# Substitutions in a minibinder against a four helix bundle protein

Target, a four helix bundle protein from the FCB group: MRQNDLLIRTFTFGVNCLKFLRILPNDPEGKLIRFQLGKSATSIGANYEESQTGSSKADFKNKVKIALREARESNFWLRVLEKLDGYDSEEFKALLNESNELKNILATIVNNTKL

Starting design, a minibinder of 72 residues: MSELTERERALLDRVLAAKESGDFQALFAGVDPEEILRAALFLFENGRITADDLKRIVKQKPFQDYAERAAQ

A model of the two together, with the target as the first chain:
């Protein structure tokens, strides 16, 4: 797993989620998910990028843990969308799959970072 | 069956009881609506409730009000 690749992947995921979220309706659950997923999805890359500038192994691990929490949250909201109403486009499926992959990658980094 | 906390189990039981009774609105009394949604999704993924049950939970006024406030 190359660091530059993961920086790009996490940033791109956040942007792609923001683009997708434009199509959600303005009913209460649509507004909720647009807000929550928009925040969590863009926070993955923000925290992973911050982890790259830390001066200690503990700081790195802590920032990646935050990114992992945000990836888990993003995966949760995408799974909620999947169950509510037929979000089954290739774009949606790709986002759902990427959220799960990022979750797994970040969890592996956390587990492999021994203090 | 990984370890469910007593609270997690109580939330799952609460959702199942609402399905049995048909009274989904009382489901939210004194409980964070997001916790109810997380419990409901777990039950759906384990085949214990239906997609229609999940949609009914989300459409209850307590959840709608929460969602509107949270989207501020």
């Amino acid at each position: 797993m190359r660091q530059n690749d993961l920086l790009i992947r996490t940033f791109t995921f956040g942007v792609n989620c923001l683009k997708f979220l434009r199509i959600l309706p303005n009913d209460p659950e649509g507004k909720l998910i647009r807000f929550q997923l928009g925040k969590s999805a863009t926070s993955i890359g923000a925290n992973y990028e911050e982890s790259q500038t830390g001066s200690s192994k503990a700081d790195f691990k802590n920032k990646v843990k935050i990114a992992l929490r945000e990836a888990r949250e993003s995966n949760f909201w995408l799974r909620v969308l999947e169950k509510l109403d037929g979000y089954d486009s290739e774009e949606f499926k790709a986002l759902l799959n990427e959220s799960n992959e990022l979750k797994n990658i970040l969890a592996t980094i956390v587990n492999n970072t021994k203090l | 069956m990984s370890e469910l906390t007593e609270r997690e189990r109580a939330l799952l039981d609460r959702v199942l009881a609402a399905k049995e009774s048909g009274d989904f609105q009382a489901l939210f009394a004194g409980v964070d609506p997001e916790e109810i949604l997380r419990a409901a999704l777990f039950l759906f993924e384990n085949g214990r409730i239906t997609a229609d049950d999940l949609k009914r939970i989300v459409k209850q006024k307590p959840f709608q009000d929460y969602a509107e406030r949270a989207a501020q």

The site on the target had two neighbouring parts. One centred on Pro28 and Leu32, bordered by the charged Asp27, Glu29 and Lys31. The other ran from Glu73 to Asp85, with the hydrophobic Phe76, Trp77, Val80 and Leu84 alongside the basic Arg79 and Lys83. The binder's third helix lay against the Phe76 region, its fifth helix covered Pro28 and Leu32, and its fourth helix spanned the two parts.

Every structure and binding outcome here was predicted by computation, and nothing was measured.

## Round 1: Leu37 to Asn

In the binder's third helix, Leu37 rested against the target's Phe76 and Trp77. Changing it to Asn gave a far poorer predicted binder than the starting design. The variant could not be placed reliably on the target, probably because a polar amide was a poor substitute for a hydrocarbon side chain against aromatic rings.

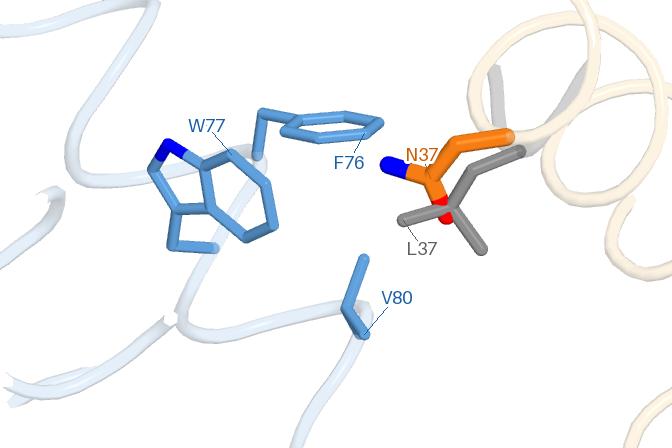
Leu37 to Asn, overlaid on the earlier design's pose, with the old side chain in gray, the new one in orange and the target's Phe76, Trp77 and Val80 in blue. Here and below, any dashes link polar atoms that lie close in one sampled model; only those that persist from model to model count as bonds in the text.

## Round 2: Tyr66 to Glu

Glu replaced the binder's Tyr66, which lay against the target's Leu32. The result was a much poorer predicted binder, with no dependable model of the complex. Losing the ring and bringing a charge up to a hydrophobic side chain may both have been costly.

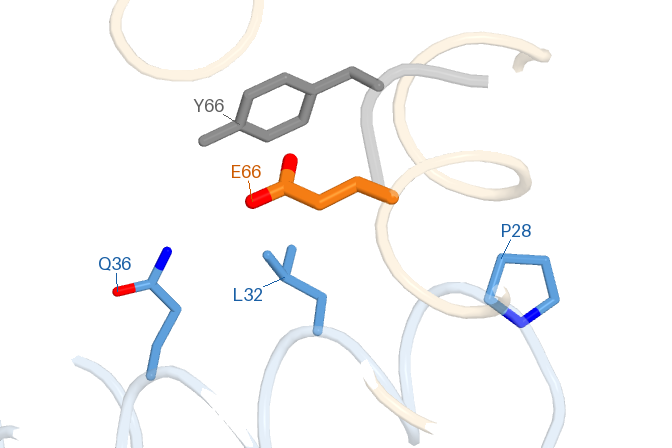
Tyr66 to Glu, overlaid on the earlier pose, with the target's Pro28, Leu32 and Gln36.

## Round 3: Glu34 to His

The binder's Glu34, which sat close to the like charge of the target's Glu73, became His. This variant was a far poorer predicted binder, and its position on the target was uncertain. Removing a repulsion would ordinarily be expected to help, so the contacts did not explain the result.

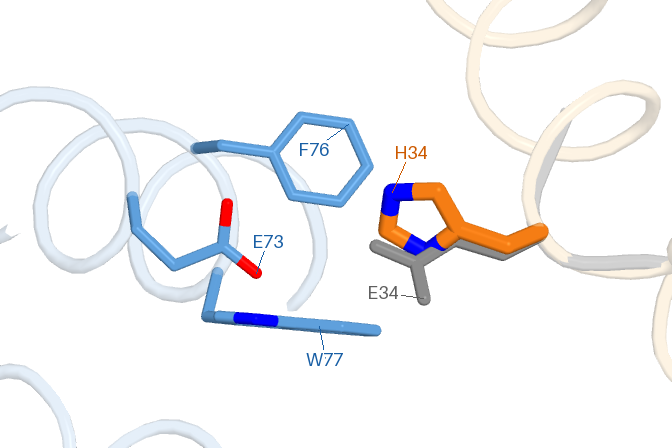
Glu34 to His, superimposed on the earlier pose, beside the target's Glu73, Phe76 and Trp77.

## Round 4: Val58 to Leu and Lys59 to Gln

Two neighbours in the binder's fourth helix changed together. Val58 had touched the target's Glu29 and Leu84, while Lys59 had formed salt bridges with the target's Asp27 and Glu29. The pair made a much poorer predicted binder that lacked a well-defined bound position. Neutral Gln could not preserve the salt bridges, and the larger Leu may have crowded its surroundings, but the effects could not be separated.

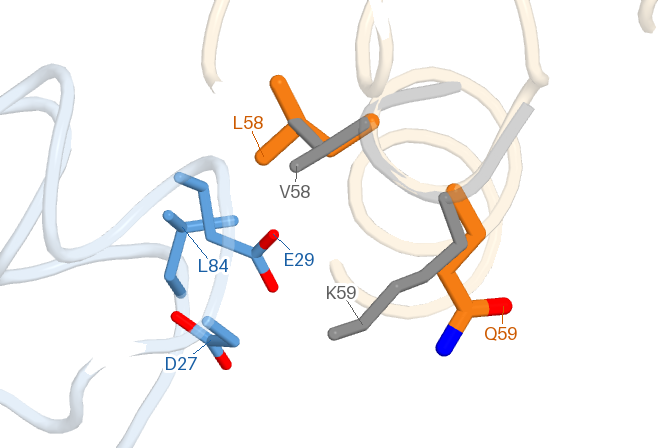
Val58 to Leu and Lys59 to Gln, overlaid on the earlier pose, with the target's Asp27, Glu29 and Leu84.

## Round 5: Glu34 to Lys and Leu41 to Ile

Both substitutions fell in the binder's third helix, where Glu34 lay near the target's Glu73 and Leu41 leaned on the target's Phe76 and Arg79. A poorer predicted binder resulted, with no trustworthy contacts to inspect. Lys had offered a charge complementary to Glu73, and Ile had moved a side-chain branch closer to the backbone. Either change could have been responsible.

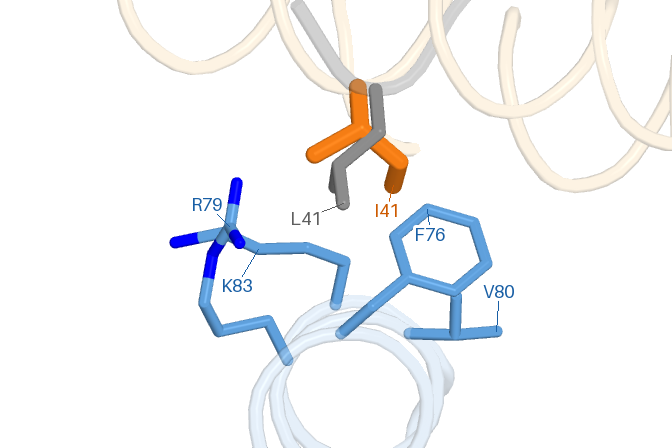
Leu41 to Ile, with the target's Phe76, Arg79, Val80 and Lys83.

## Round 6: Ala67 to Glu and Glu68 to Tyr

In the binder's fifth helix, Ala67 nestled against the target's Pro28 and Leu32, and Glu68 formed a salt bridge with the target's Lys31. With Glu and Tyr in their places, the design was a far poorer predicted binder and found no convincing placement. A larger, charged residue may have fitted badly in the hydrophobic space around Ala67, although the new ring at position 68 could also have contributed.

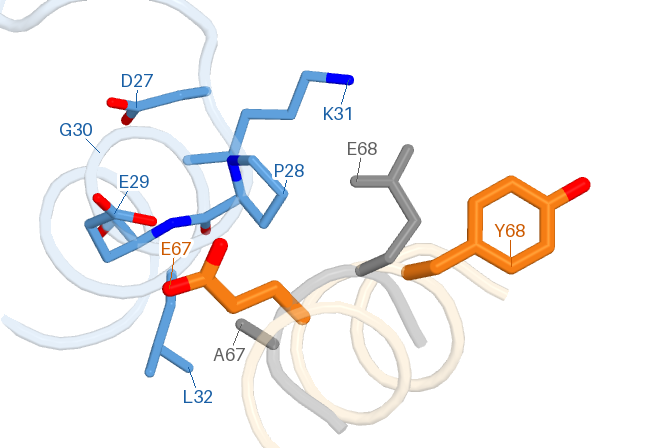
Ala67 to Glu and Glu68 to Tyr, superimposed on the earlier pose, with the target's Asp27 through Leu32.

## Round 7: Leu41 to His and Glu68 to Lys

The binder's Leu41 had contacted the target's Phe76 and Arg79, and its Glu68 had paired with the target's Lys31. Substituting His and Lys produced a much poorer predicted binder. The arrangement of the complex was unresolved. Plausible causes were a polar ring beside Phe76 and a positive charge facing Lys31, but neither was tested alone.

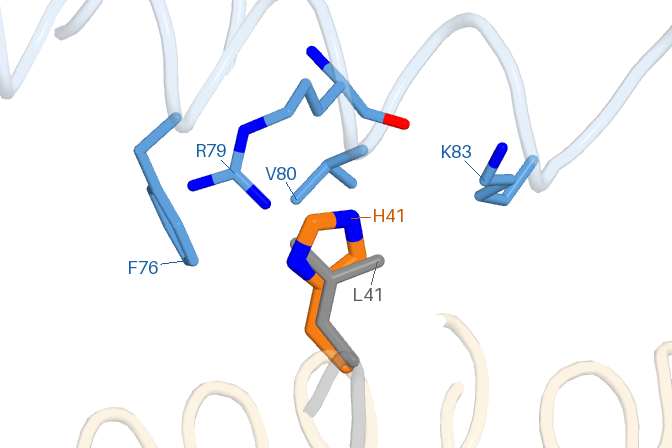
Leu41 to His, overlaid on the earlier pose, with the target's Phe76, Arg79, Val80 and Lys83.

## Round 8: Glu68 to Leu

This time the binder's Glu68, the salt-bridge partner of the target's Lys31, changed on its own. As a predicted binder, the variant was about equal to the starting design, which remained the best design so far. Leu68 lay against the target's Pro28. Either this hydrophobic contact made up for the salt bridge, or the bridge had contributed little.

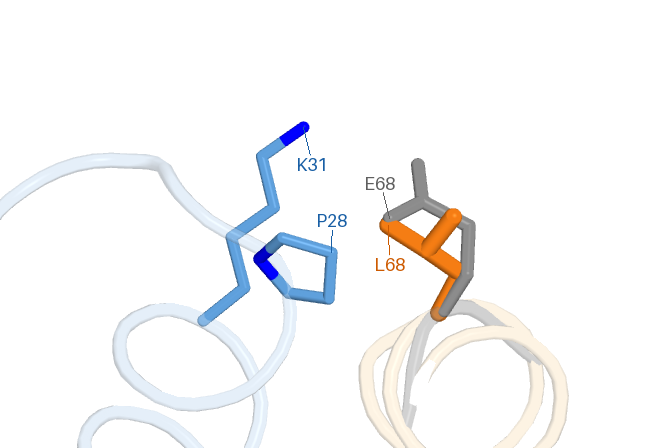
Glu68 to Leu, with the target's Pro28 and Lys31.

## Round 9: Gln60 to Ser and Ala70 to Val

The binder's Gln60 sat in a loop without lasting contact with the target, and its Ala70, in the fifth helix, only grazed the target's Leu32 and Phe35. Together the substitutions yielded a better predicted binder, and both were carried forward in the new best design so far.

Ser60 also made no persistent contact, whereas Val70 settled against Leu32 and Phe35. The added methyl groups probably filled space over this hydrophobic patch, though a contribution from Ser60 could not be excluded.

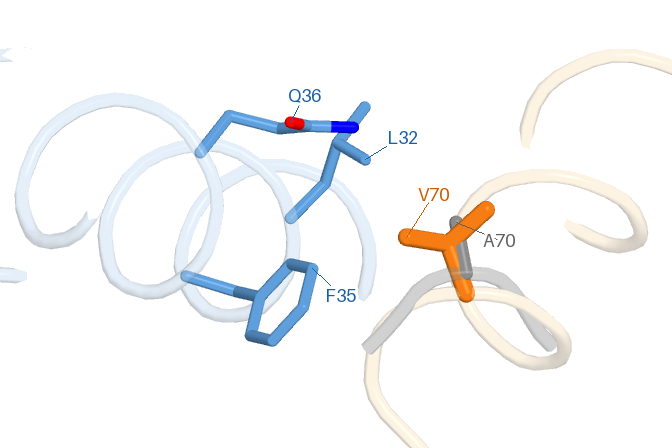
Ala70 to Val, with the target's Leu32, Phe35 and Gln36.

## Round 10: Gln64 to Tyr

Tyr replaced the binder's Gln64, which touched the target's Pro28 and hydrogen-bonded to its Glu29. Compared with the best design so far, this was a far poorer predicted binder, and its contacts could not be assigned with confidence. The bulky, rigid ring may have been unable to reproduce the hydrogen bond in the space the flexible Gln had occupied.

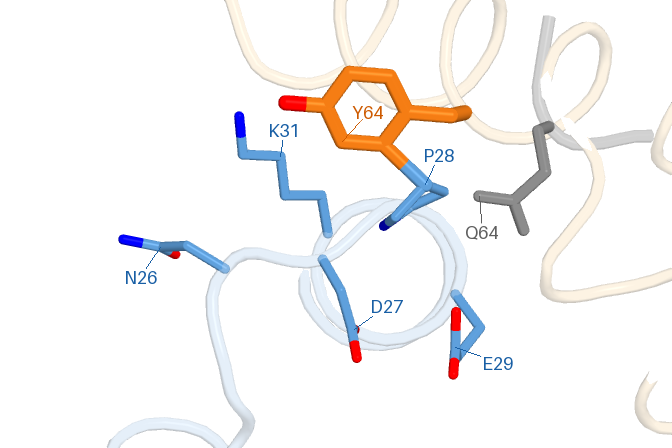
Gln64 to Tyr, with target residues including Pro28, Glu29 and Lys31.

## Round 11: Arg38 to Ser

The binder's Arg38 formed a salt bridge with the target's Glu73 and lay along its Phe76. Shortening it to Ser left a much poorer predicted binder with no settled position on the target. Ser had neither the charge nor the reach of Arg, so both interactions were probably lost.

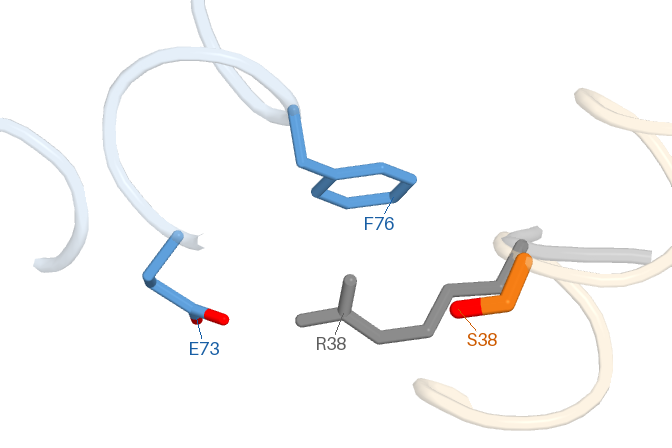
Arg38 to Ser, overlaid on the earlier pose, with the target's Glu73 and Phe76.

## Round 12: Lys59 to Glu

This substitution reversed the charge of the binder's Lys59, which paired with the target's Asp27 and Glu29. The variant was a far poorer predicted binder, and no reliable complex emerged. Attraction to the acidic patch had probably turned into repulsion. The result was consistent with round 4, where the same positive charge had been removed alongside another change.

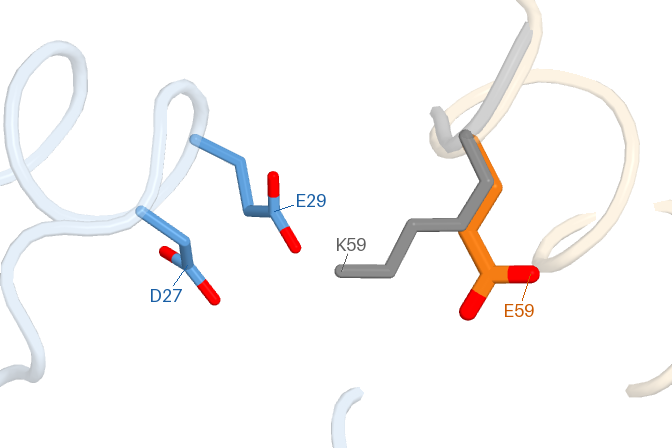
Lys59 to Glu, superimposed on the earlier pose, with the target's Asp27 and Glu29.

## Round 13: Leu41 to Val

In the best design so far, the binder's Leu41 touched the target's Phe76, Arg79 and Lys83. Trimming it to Val made a better predicted binder, and the substitution was kept.

Val41 retained only the contact with Phe76. Elsewhere, the binder's Glu45 gained a salt bridge with Lys83, and its Leu37 lost contact with the target's Val80. The shorter side chain may have left Lys83 room to reach Glu45 while still covering Phe76. The similarly branched but larger Ile had been tried only alongside Glu34 to Lys, so it offered no clean comparison.

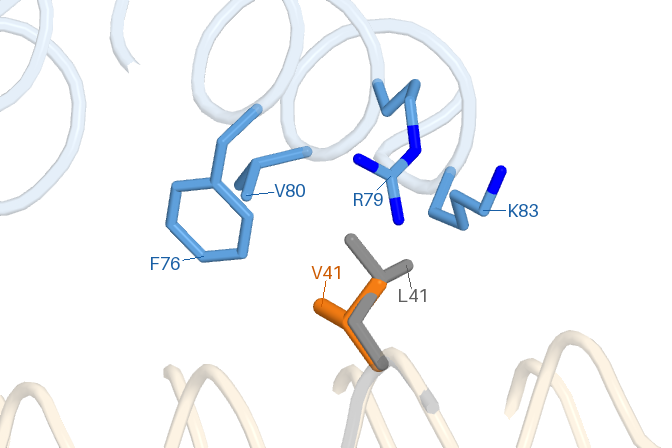
Leu41 to Val, with the target's Phe76, Arg79, Val80 and Lys83.

## Round 14: Phe44 to Glu

The ring of Phe44, in the binder's third helix, rested on the target's Lys83. With Glu there, the design was a far better predicted binder and became the best design so far.

Glu44 still lay against Lys83 and also formed a salt bridge with it, while the binder's Val58 lost contact with the target's Leu84. Glu probably suited the lysine because its methylene groups could meet the hydrocarbon stem while its carboxylate paired with the charged tip.

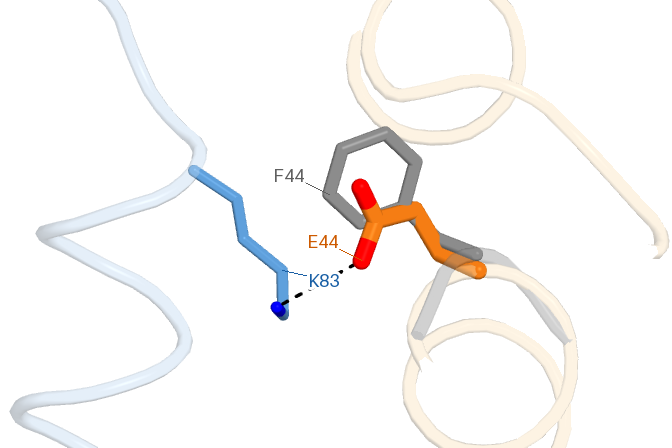
Phe44 to Glu, with the target's Lys83.

## Round 15: Glu45 to Leu

The binder's Glu45 formed salt bridges with the target's Arg79 and Lys83 and also leaned against the latter. A far poorer predicted binder came from changing it to Leu, so Glu stayed. Leu45 only brushed Arg79, and a new hydrogen bond appeared between the binder's Glu34 and the target's Gln36. That bond apparently could not compensate for the lost charge pairing.

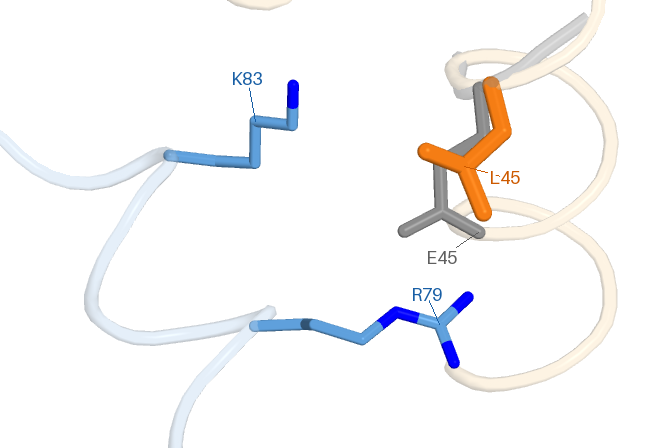
Glu45 to Leu, with the target's Arg79 and Lys83.

## Round 16: Val41 to Trp

Trp replaced the binder's Val41, which touched the target's Phe76. The variant was a much poorer predicted binder and was not kept.

Trp41 pressed against the target's Val80 and Lys83 and hydrogen-bonded to the backbone of its Arg79. However, the binder's Glu45 lost both its packing and its salt bridge with Lys83. As in round 13, this suggested that bulk at position 41 interfered with a charge pair worth more than the added contacts.

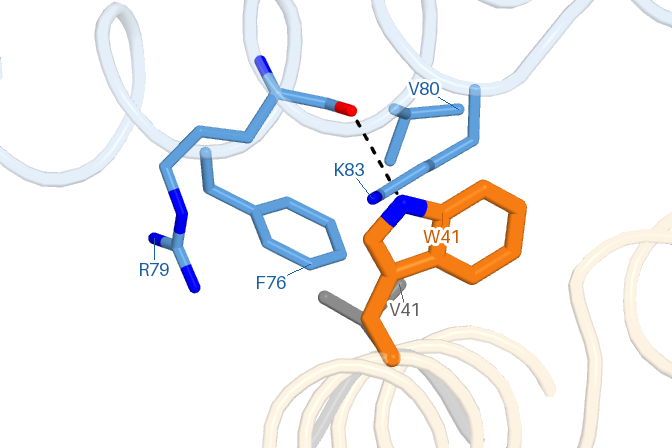
Val41 to Trp, with the target's Phe76, Arg79, Val80 and Lys83.

## The final design

The best design overall came from round 14 and carried Leu41 to Val, Phe44 to Glu, Gln60 to Ser and Ala70 to Val. It was a far better predicted binder than the starting design, and its interface was modelled with confidence.

Final sequence: MSELTERERALLDRVLAAKESGDFQALFAGVDPEEILRAAVFLEENGRITADDLKRIVKSKPFQDYAERVAQ

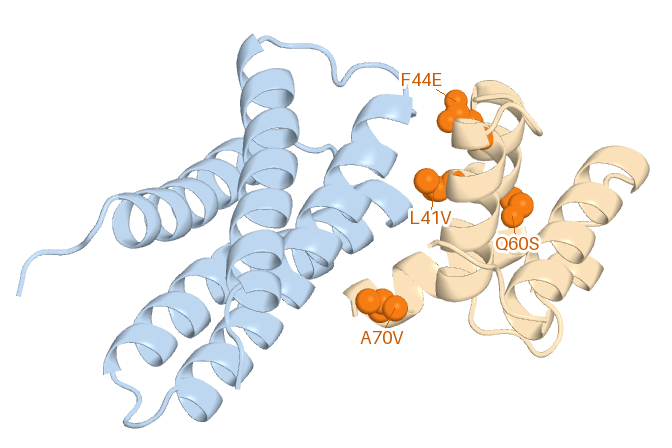
The whole final complex, with the target in pale blue, the binder in pale orange and the side chains that differ from the start as orange spheres.

## What this target wants from a binder

The predictions favored complementary charges around the hydrophobic patches. Acidic residues at binder positions 44 and 45 met the target's Lys83, with Glu45 also reaching its Arg79. Long basic residues suited position 38, opposite the target's Glu73, and position 59, opposite its Asp27 and Glu29. The salt bridge from binder position 68 appeared replaceable, since Leu did about as well.

On the hydrophobic surfaces, the predictions favored Leu at binder position 37 against the target's Phe76 and Trp77, and a compact Val at position 41. The target's Pro28, Leu32 and Phe35 were covered by the binder's aromatic Tyr66, small Ala67 and Val70, although positions 67 and 70 were changed only in paired substitutions. The binder's Gln64 added a hydrogen bond to the target's Glu29.

The predictions argued against polar or charged replacements at binder positions 37 and 66, large rings at 41 and 64, and removing or reversing the charges at 38, 45 and 59. They also favored keeping the binder's Glu34 despite the like charge nearby, a reminder that removing an apparent flaw need not improve predicted binding.